Editing a minibinder against a Patescibacteria acylphosphatase

The starting design is a helical minibinder of 93 residues, and its target is an acylphosphatase from the Patescibacteria group. All structures and binding outcomes described here come from computation, and none has been measured.

Target sequence: MVQQRLEATISGRVQMVMYRDFVQRYARKLGIAGWVQNNDDGTVTVVAVGDPETLKKFEFQLQKGSVGSRVDDVEASYSETKQAEKFYGFEIRF

Starting binder sequence: NEEVEEAIELLKKLYLYKRKGDYKNAEALVDKFLANKELKAYLYFANSGYGEYILERFEEAVEKGEEEKFTVSEEEYDKIEEIIKEIAEKYLQ

A model of the two together, with the target as the first chain:
Amino acid sequence: MVQQRLEATISGRVQMVMYRDFVQRYARKLGIAGWVQNNDDGTVTVVAVGDPETLKKFEFQLQKGSVGSRVDDVEASYSETKQAEKFYGFEIRF
Amino acid sequence: NEEVEEAIELLKKLYLYKRKGDYKNAEALVDKFLANKELKAYLYFANSGYGEYILERFEEAVEKGEEEKFTVSEEEYDKIEEIIKEIAEKYLQ
Repeated sequence: MVQQRLEATISGRVQMVMYRDFVQRYARKLGIAGWVQNNDDGTVTVVAVGDPETLKKFEFQLQKGSVGSRVDDVEASYSETKQAEKFYGFEIRF
Repeated sequence: NEEVEEAIELLKKLYLYKRKGDYKNAEALVDKFLANKELKAYLYFANSGYGEYILERFEEAVEKGEEEKFTVSEEEYDKIEEIIKEIAEKYLQ
């Protein structure tokens, strides 16, 4: 199965509402590797590697968000994986 | 147990506001949860495995028009209270 790389920027009320924890939890459920990070402008960045079908399920969850969040937009792009980029699980970056 | 019950009712209300796209009221409730240390733990709870189980059961009842059949047992409230205490100790000191 060919893996793809998803990079997404999520905007809305997505910081301080357990959104990164929600993202990590679902990524781990789906077996997706990558990371999630809060940005200084109030948005959240997600980078994920997995098979295309699983990444689409993951993107759906990014749009749903945690109970306390309000997701206004998920700007997602899919690309080929990067050889220098290795992930061991799914982590919250600070 | 009365405080736990009240907090769960507020969380269900937040869920319903989000479900119907009532973002103004949803945001007001989120502000209320975040301003109160004890209520804030319930947002963390909602994102836990057990919290998700409770809210998914509630969602299913709402989708079927069976909200009146949805109940949280006393044993479930006790478990929720235990989880809330753990969250408060671990994250909200």

The binder sits against the target's loop from S66 to S69. From binder helix 1, L14 and K18 lie against target V67, and K18 hydrogen bonds to the loop's backbone. Helix 2 faces two arginines on the target's strands: binder E27 forms salt bridges with R13 and R70, D31 pairs with R13, Y23 rests on R70, and V30 meets R13 and G68.

From helix 3, binder Y44, A46 and N47 touch target M18, V67 and F22, respectively. From helix 4, binder E52 reaches R25, Y26 and K29 on a target helix. Each candidate edits the best binder so far, called the template, and is compared with it.

Binder A26, in helix 2, has no steady contact with the target. Does the A26F candidate show enhanced predicted affinity over the template?

Result: Yes, enhanced, and A26F enters the template. The new ring lies against target G68 and S69. Glycine leaves the backbone exposed, so a flat ring probably covers surface that alanine cannot reach. Other contacts shift too: binder N47 gains hydrogen bonds to the backbone of target V17 and G68, while binder K18, V30 and A46 lose some packing against the S66 to S69 loop.

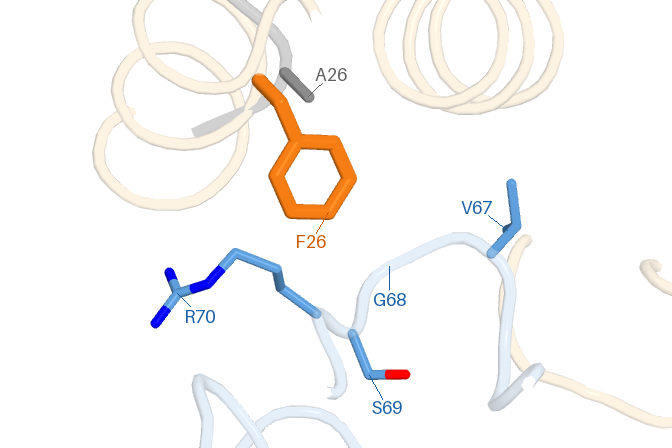
A26F beside target V67, G68, S69 and R70, with the old side chain in gray, the new one in orange and target residues in blue. In every panel, a dashed line is a polar contact in that particular model; only those that persist from model to model count as bonds in the text.

Binder E27, in helix 2, forms salt bridges with target R13 and R70. Which direction does the predicted affinity move with E27D?

Result: Nowhere; it stays about level, and the template keeps E27. Aspartate holds both salt bridges, and binder F26 gains contact with target R70. The arginines' long, flexible side chains can apparently accommodate a shorter acid.

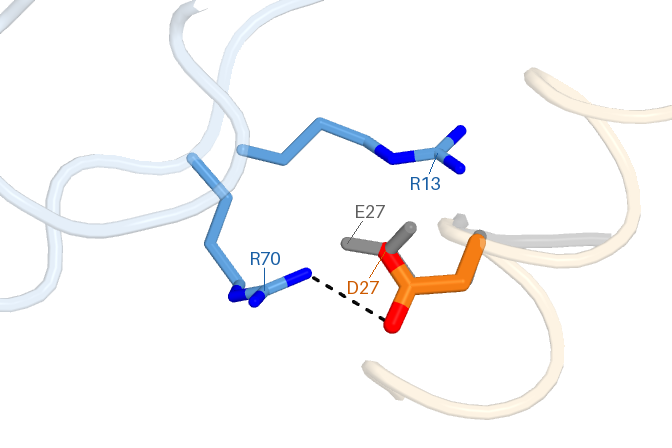
E27D with target R13 and R70.

Binder A46, in helix 3, now only grazes target V67. Is the A46I candidate expected to keep, gain or lose binding?

Result: It is likely to lose binding, so A46 stays. Isoleucine does settle against target V67, but binder L14 loses its contact with that valine. A bulky, branched side chain may crowd a spot that its neighbors already serve.

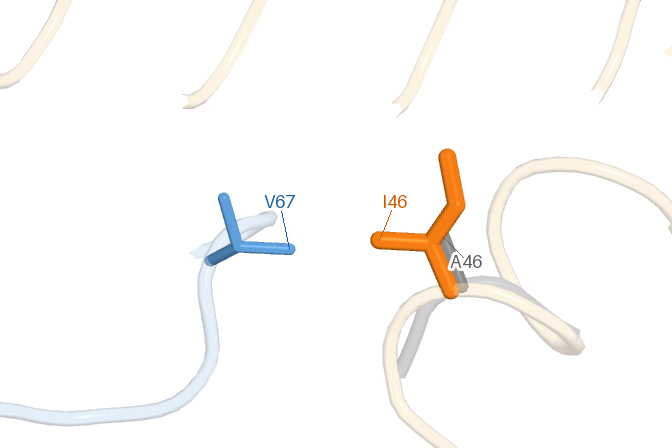
A46I next to target V67.

Binder K18, in helix 1, hydrogen bonds to the backbone of target S66, V67 and S69. Could K18Y weaken the interaction?

Result: Yes, it is predicted to weaken it greatly, and the edit is dropped. The candidate cannot be placed on the target with any confidence, so its contacts are unknown. Lysine's slim chain ends in a charged group that can donate hydrogen bonds to several backbone oxygens at once, an arrangement that a rigid tyrosine probably cannot reproduce.

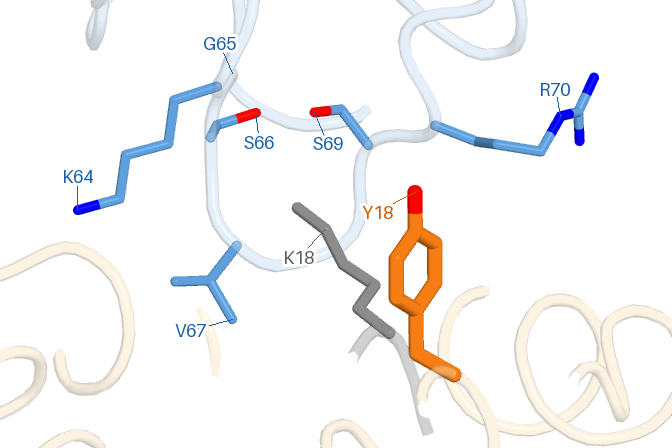
K18Y with target K64, G65, S66, V67, S69 and R70.

Binder E59, in helix 4, makes only glancing contact with target K64. Is computed affinity enhanced in the E59Q candidate?

Result: No, it is comparable, and the template is unchanged. Glutamine is just as loosely engaged with K64, while contacts elsewhere, mostly around target V67, are traded with no net benefit. The charge at binder position 59 seems to contribute little in this template.

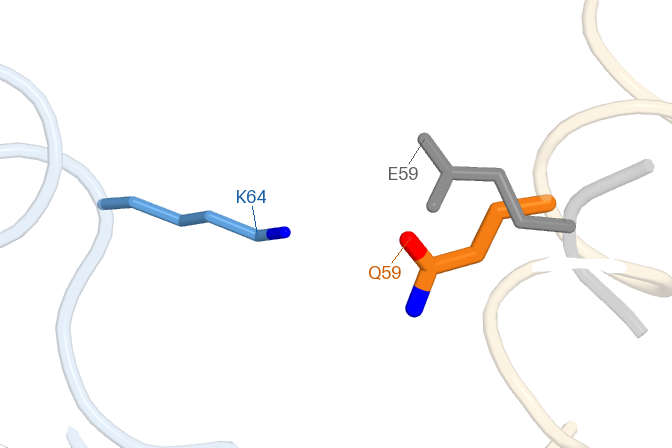
E59Q near target K64.

Binder N47, in helix 3, touches target S66 and G68 and hydrogen bonds to the backbone of V17 and G68, while its own backbone bonds to target R25. Which way does modelled affinity go with N47Q?

Result: Downward, so N47 remains. Glutamine keeps the bonds to target R25 and G68, trades the bond to V17 for one to S66, and lies against V17 and M18. Binder E59 also pairs with target K64. These contacts do not explain the decline, though the longer side chain may fit less comfortably between the target's loops.

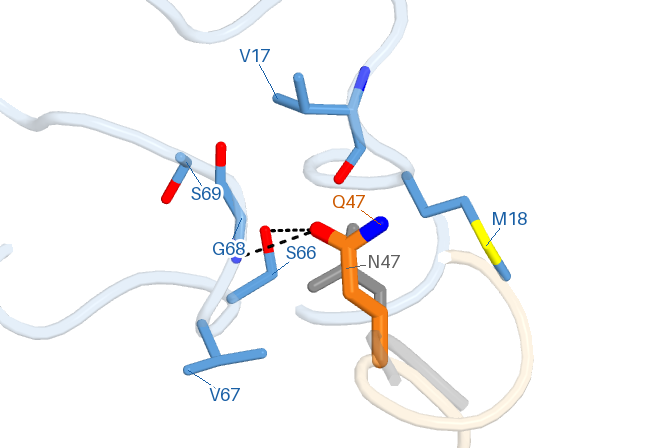
N47Q among target V17, M18, S66, V67, G68 and S69.

Binder E27 bridges target R13 and R70 from helix 2. Should the E27A candidate be expected to keep, gain or lose binding?

Result: It is likely to lose a great deal, and it is set aside. Alanine merely brushes R13, and both salt bridges disappear. Binder N47 also loses its hydrogen bonds to the backbone of target V17 and G68. Removing the acid probably costs an anchor, and some new nonpolar contacts elsewhere do not compensate.

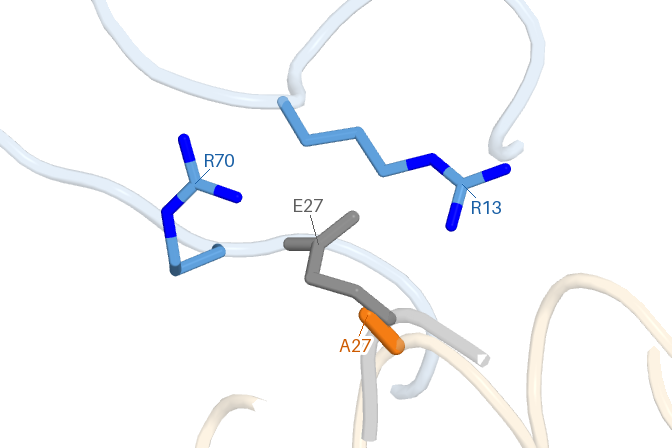
E27A with target R13 and R70.

Binder D31, one turn along helix 2 from E27, forms a salt bridge with target R13. Might D31N weaken the interaction?

Result: Unlikely; predicted binding stays similar, and the template keeps D31. Asparagine hydrogen bonds to R13 in place of the salt bridge. A neutral polar partner seems sufficient here, perhaps because binder E27 still supplies a negative charge to that arginine.

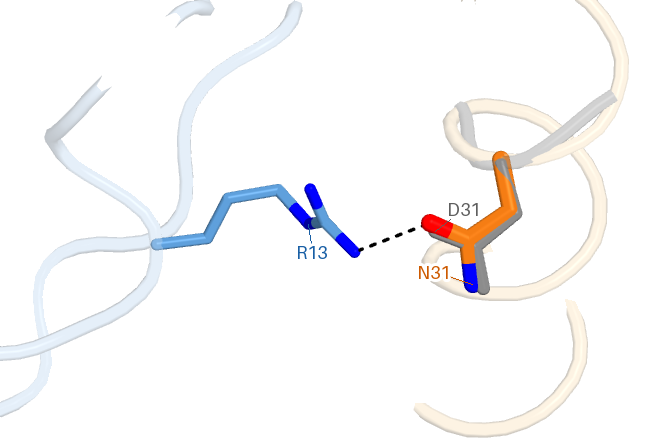
D31N beside target R13.

Binder L34, in helix 2, lies at the fringe of target R13, M16 and V17. Does L34F enhance predicted affinity over the template?

Result: No, it diminishes it, and L34 is retained. The ring rests against target M16, and binder N47 gains contacts with M18 and the V67 backbone. Although an aromatic ring is normally a reasonable partner for methionine, this candidate fares worse, and the contacts do not show why.

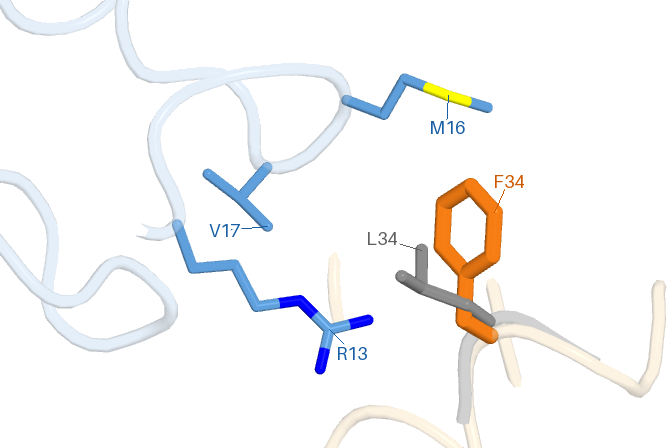
L34F with target R13, M16 and V17.

Binder E56, in helix 4, scarcely reaches target Y26. Where does computed affinity move with E56R?

Result: It stays roughly put, and so does the template. Arginine hydrogen bonds to Y26 but brings its positive charge close to target K29. The new bond and the repulsion may offset each other.

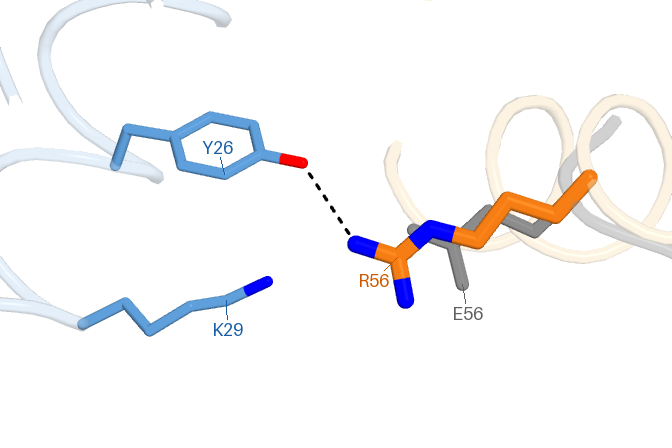
E56R near target Y26 and K29.

Binder N47 lies against target S66 and G68, with hydrogen bonds to R25 and to the backbone of V17 and G68. Is the N47D candidate expected to keep, gain or lose binding?

Result: It is likely to keep it, and the edit is not carried forward. Aspartate retains the backbone bond to target R25, touches S66 and V67, and bonds to the backbone of V67 instead of V17 and G68. Nearby, binder V30, L43 and A46 gain contacts while L14 and L55 lose theirs with target V67. Taken with N47Q, this suggests that length matters more than charge at this position.

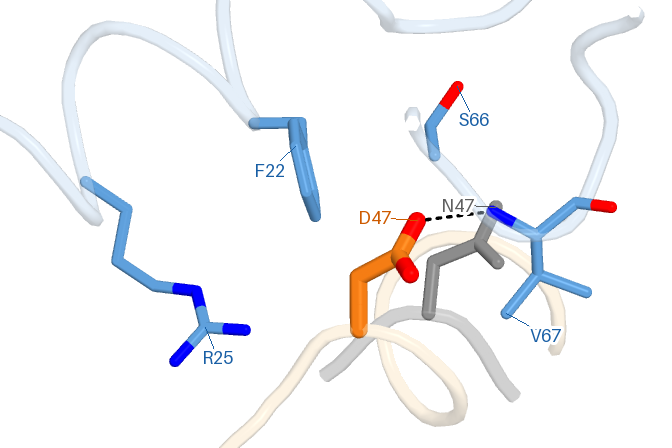
N47D with target F22, R25, S66 and V67, showing the old binder laid onto the new pose.

Binder L43, in helix 3, makes only faint contact with target G68. Could L43F weaken the interaction?

Result: Unlikely; it is predicted to strengthen it, and L43F joins A26F in the template. The ring fits against target V17 and G68, plausibly filling nonpolar space between the two loops that leucine leaves open. Binder K18 regains its packing against target V67, and binder E59 pairs with target K64. Binder N47 gains contact with M18 but loses its bond to V17.

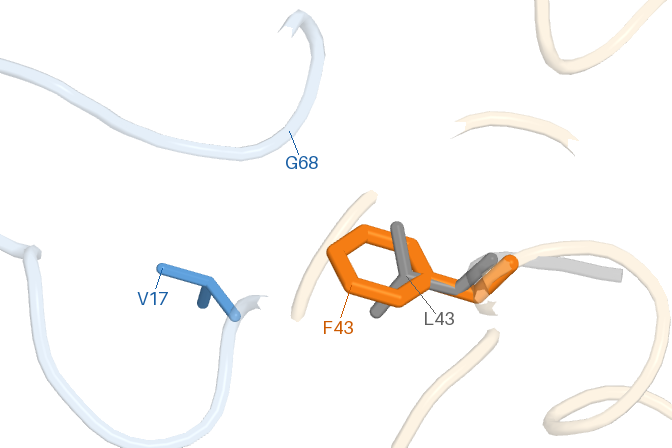
L43F with target V17 and G68.

In the updated template, binder E27 still forms salt bridges with target R13 and R70. Does the E27S candidate show enhanced modelled affinity?

Result: No, diminished, so E27 stays. Serine makes only a passing contact with R13, and both salt bridges are gone. Its hydroxyl is polar, but it seems to lack the charge and reach needed to hold the arginines.

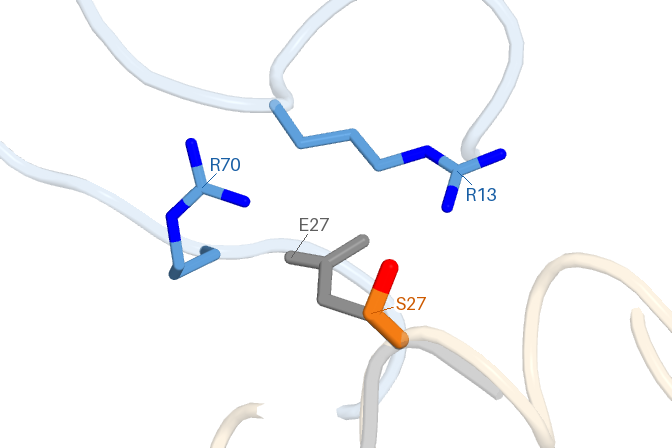
E27S with target R13 and R70.

Binder E52, in helix 4, lies against target F22 and Y26, hydrogen bonds to Y26 and forms a salt bridge with R25. Which direction does predicted affinity move with E52D?

Result: Upward, and E52D enters the template. Aspartate keeps the salt bridge to R25 and gives up the contacts with F22 and Y26, while binder N47 gains a hydrogen bond to the backbone of target V67. The contacts alone do not account for the gain. A shorter acid may hold R25 with less loss of flexibility, or let the binder settle more comfortably.

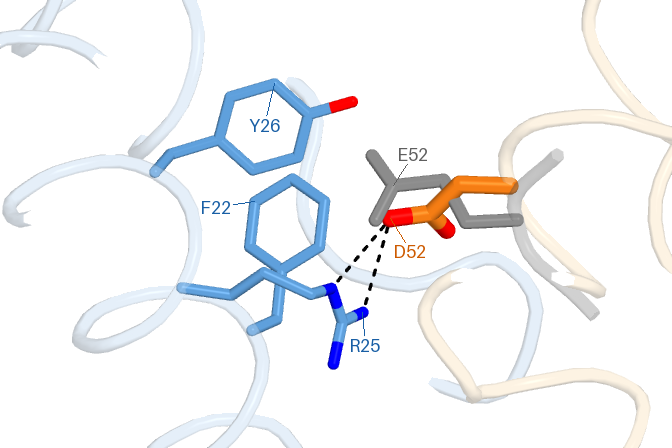
E52D beside target F22, R25 and Y26.

Binder A61, in helix 4, has no lasting contact with the target. Is A61G expected to keep, gain or lose binding?

Result: It is likely to keep it, and the template retains A61. Glycine makes no steady contact either. It generally favors a helix less than alanine does, but no cost is apparent at this position away from the interface.

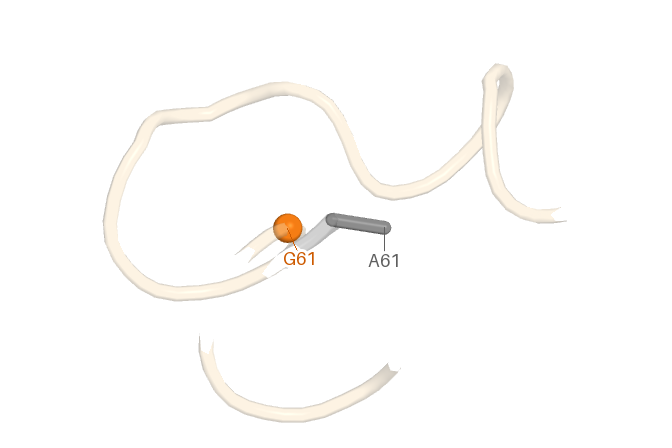
A61G, with no target residue close enough to be drawn.

Binder E27 continues to pair with target R13 and R70. Could E27Q weaken the interaction?

Result: Yes, it is predicted to weaken it, and the edit is not kept. Glutamine rests against R13 and hydrogen bonds to R70, but forms no salt bridge, and binder N47 loses its bond to the backbone of target V67. Glutamine has nearly the shape of glutamate, so the missing charge is the likely cause. That agrees with the predicted losses for alanine and serine and the tolerance of aspartate.

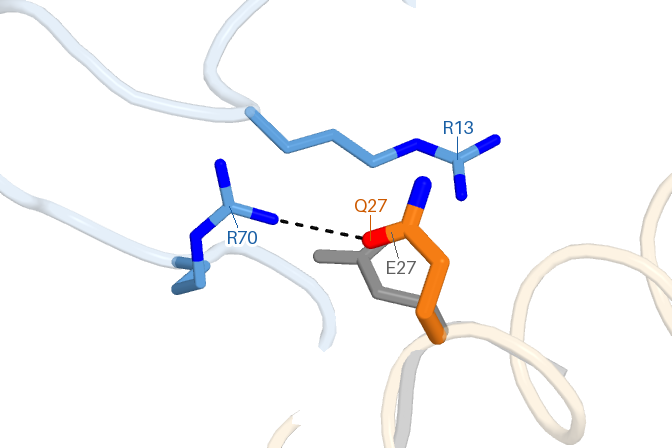
E27Q with target R13 and R70.

The best design overall carries A26F+L43F+E52D. It is predicted to bind far better than the starting design, and its interface is modelled with confidence.

Final binder sequence: NEEVEEAIELLKKLYLYKRKGDYKNFEALVDKFLANKELKAYFYFANSGYGDYILERFEEAVEKGEEEKFTVSEEEYDKIEEIIKEIAEKYLQ

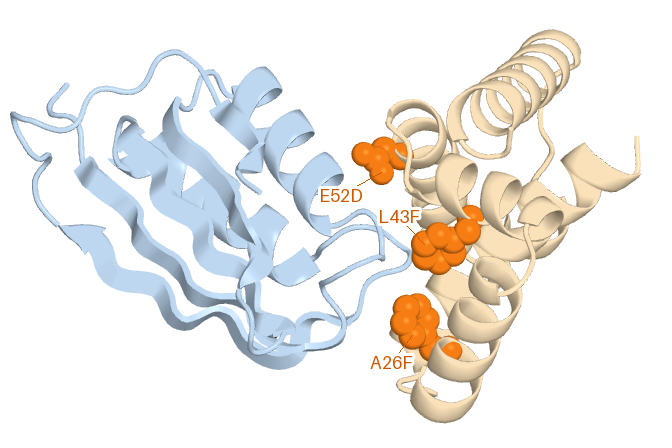
The whole final complex, with the target in pale blue, the binder in pale orange and the side chains that differ from the start as orange spheres.

The predictions favor a binder that encloses the target's S66 to S69 loop. Lysine at binder position 18 bonds to that loop's backbone, while L14 and L55 flank target V67. Phenylalanines at binder positions 26 and 43 cover target G68 along with S69 and V17, respectively. Binder position 47 suits a short polar side chain, asparagine or aspartate, and binder Y44 lies against target M18.

Around the loop, the predictions favor acids facing the target's arginines. Binder position 27 needs glutamate or aspartate for R13 and R70, supported by nonpolar contacts from binder Y23 and V30. Binder position 52 does better with aspartate than glutamate opposite target R25. Charge seems less important at binder positions 31, 56 and 59, although E59, which pairs with target K64 in the final design, was varied only before that salt bridge formed.

The binder changes that the predictions argue against are tyrosine at position 18, a neutral residue at 27, and the larger side chains of L34F, A46I and N47Q. Each of those larger residues adds contacts yet lowers predicted binding, so extra bulk appears useful only where this target has room for it.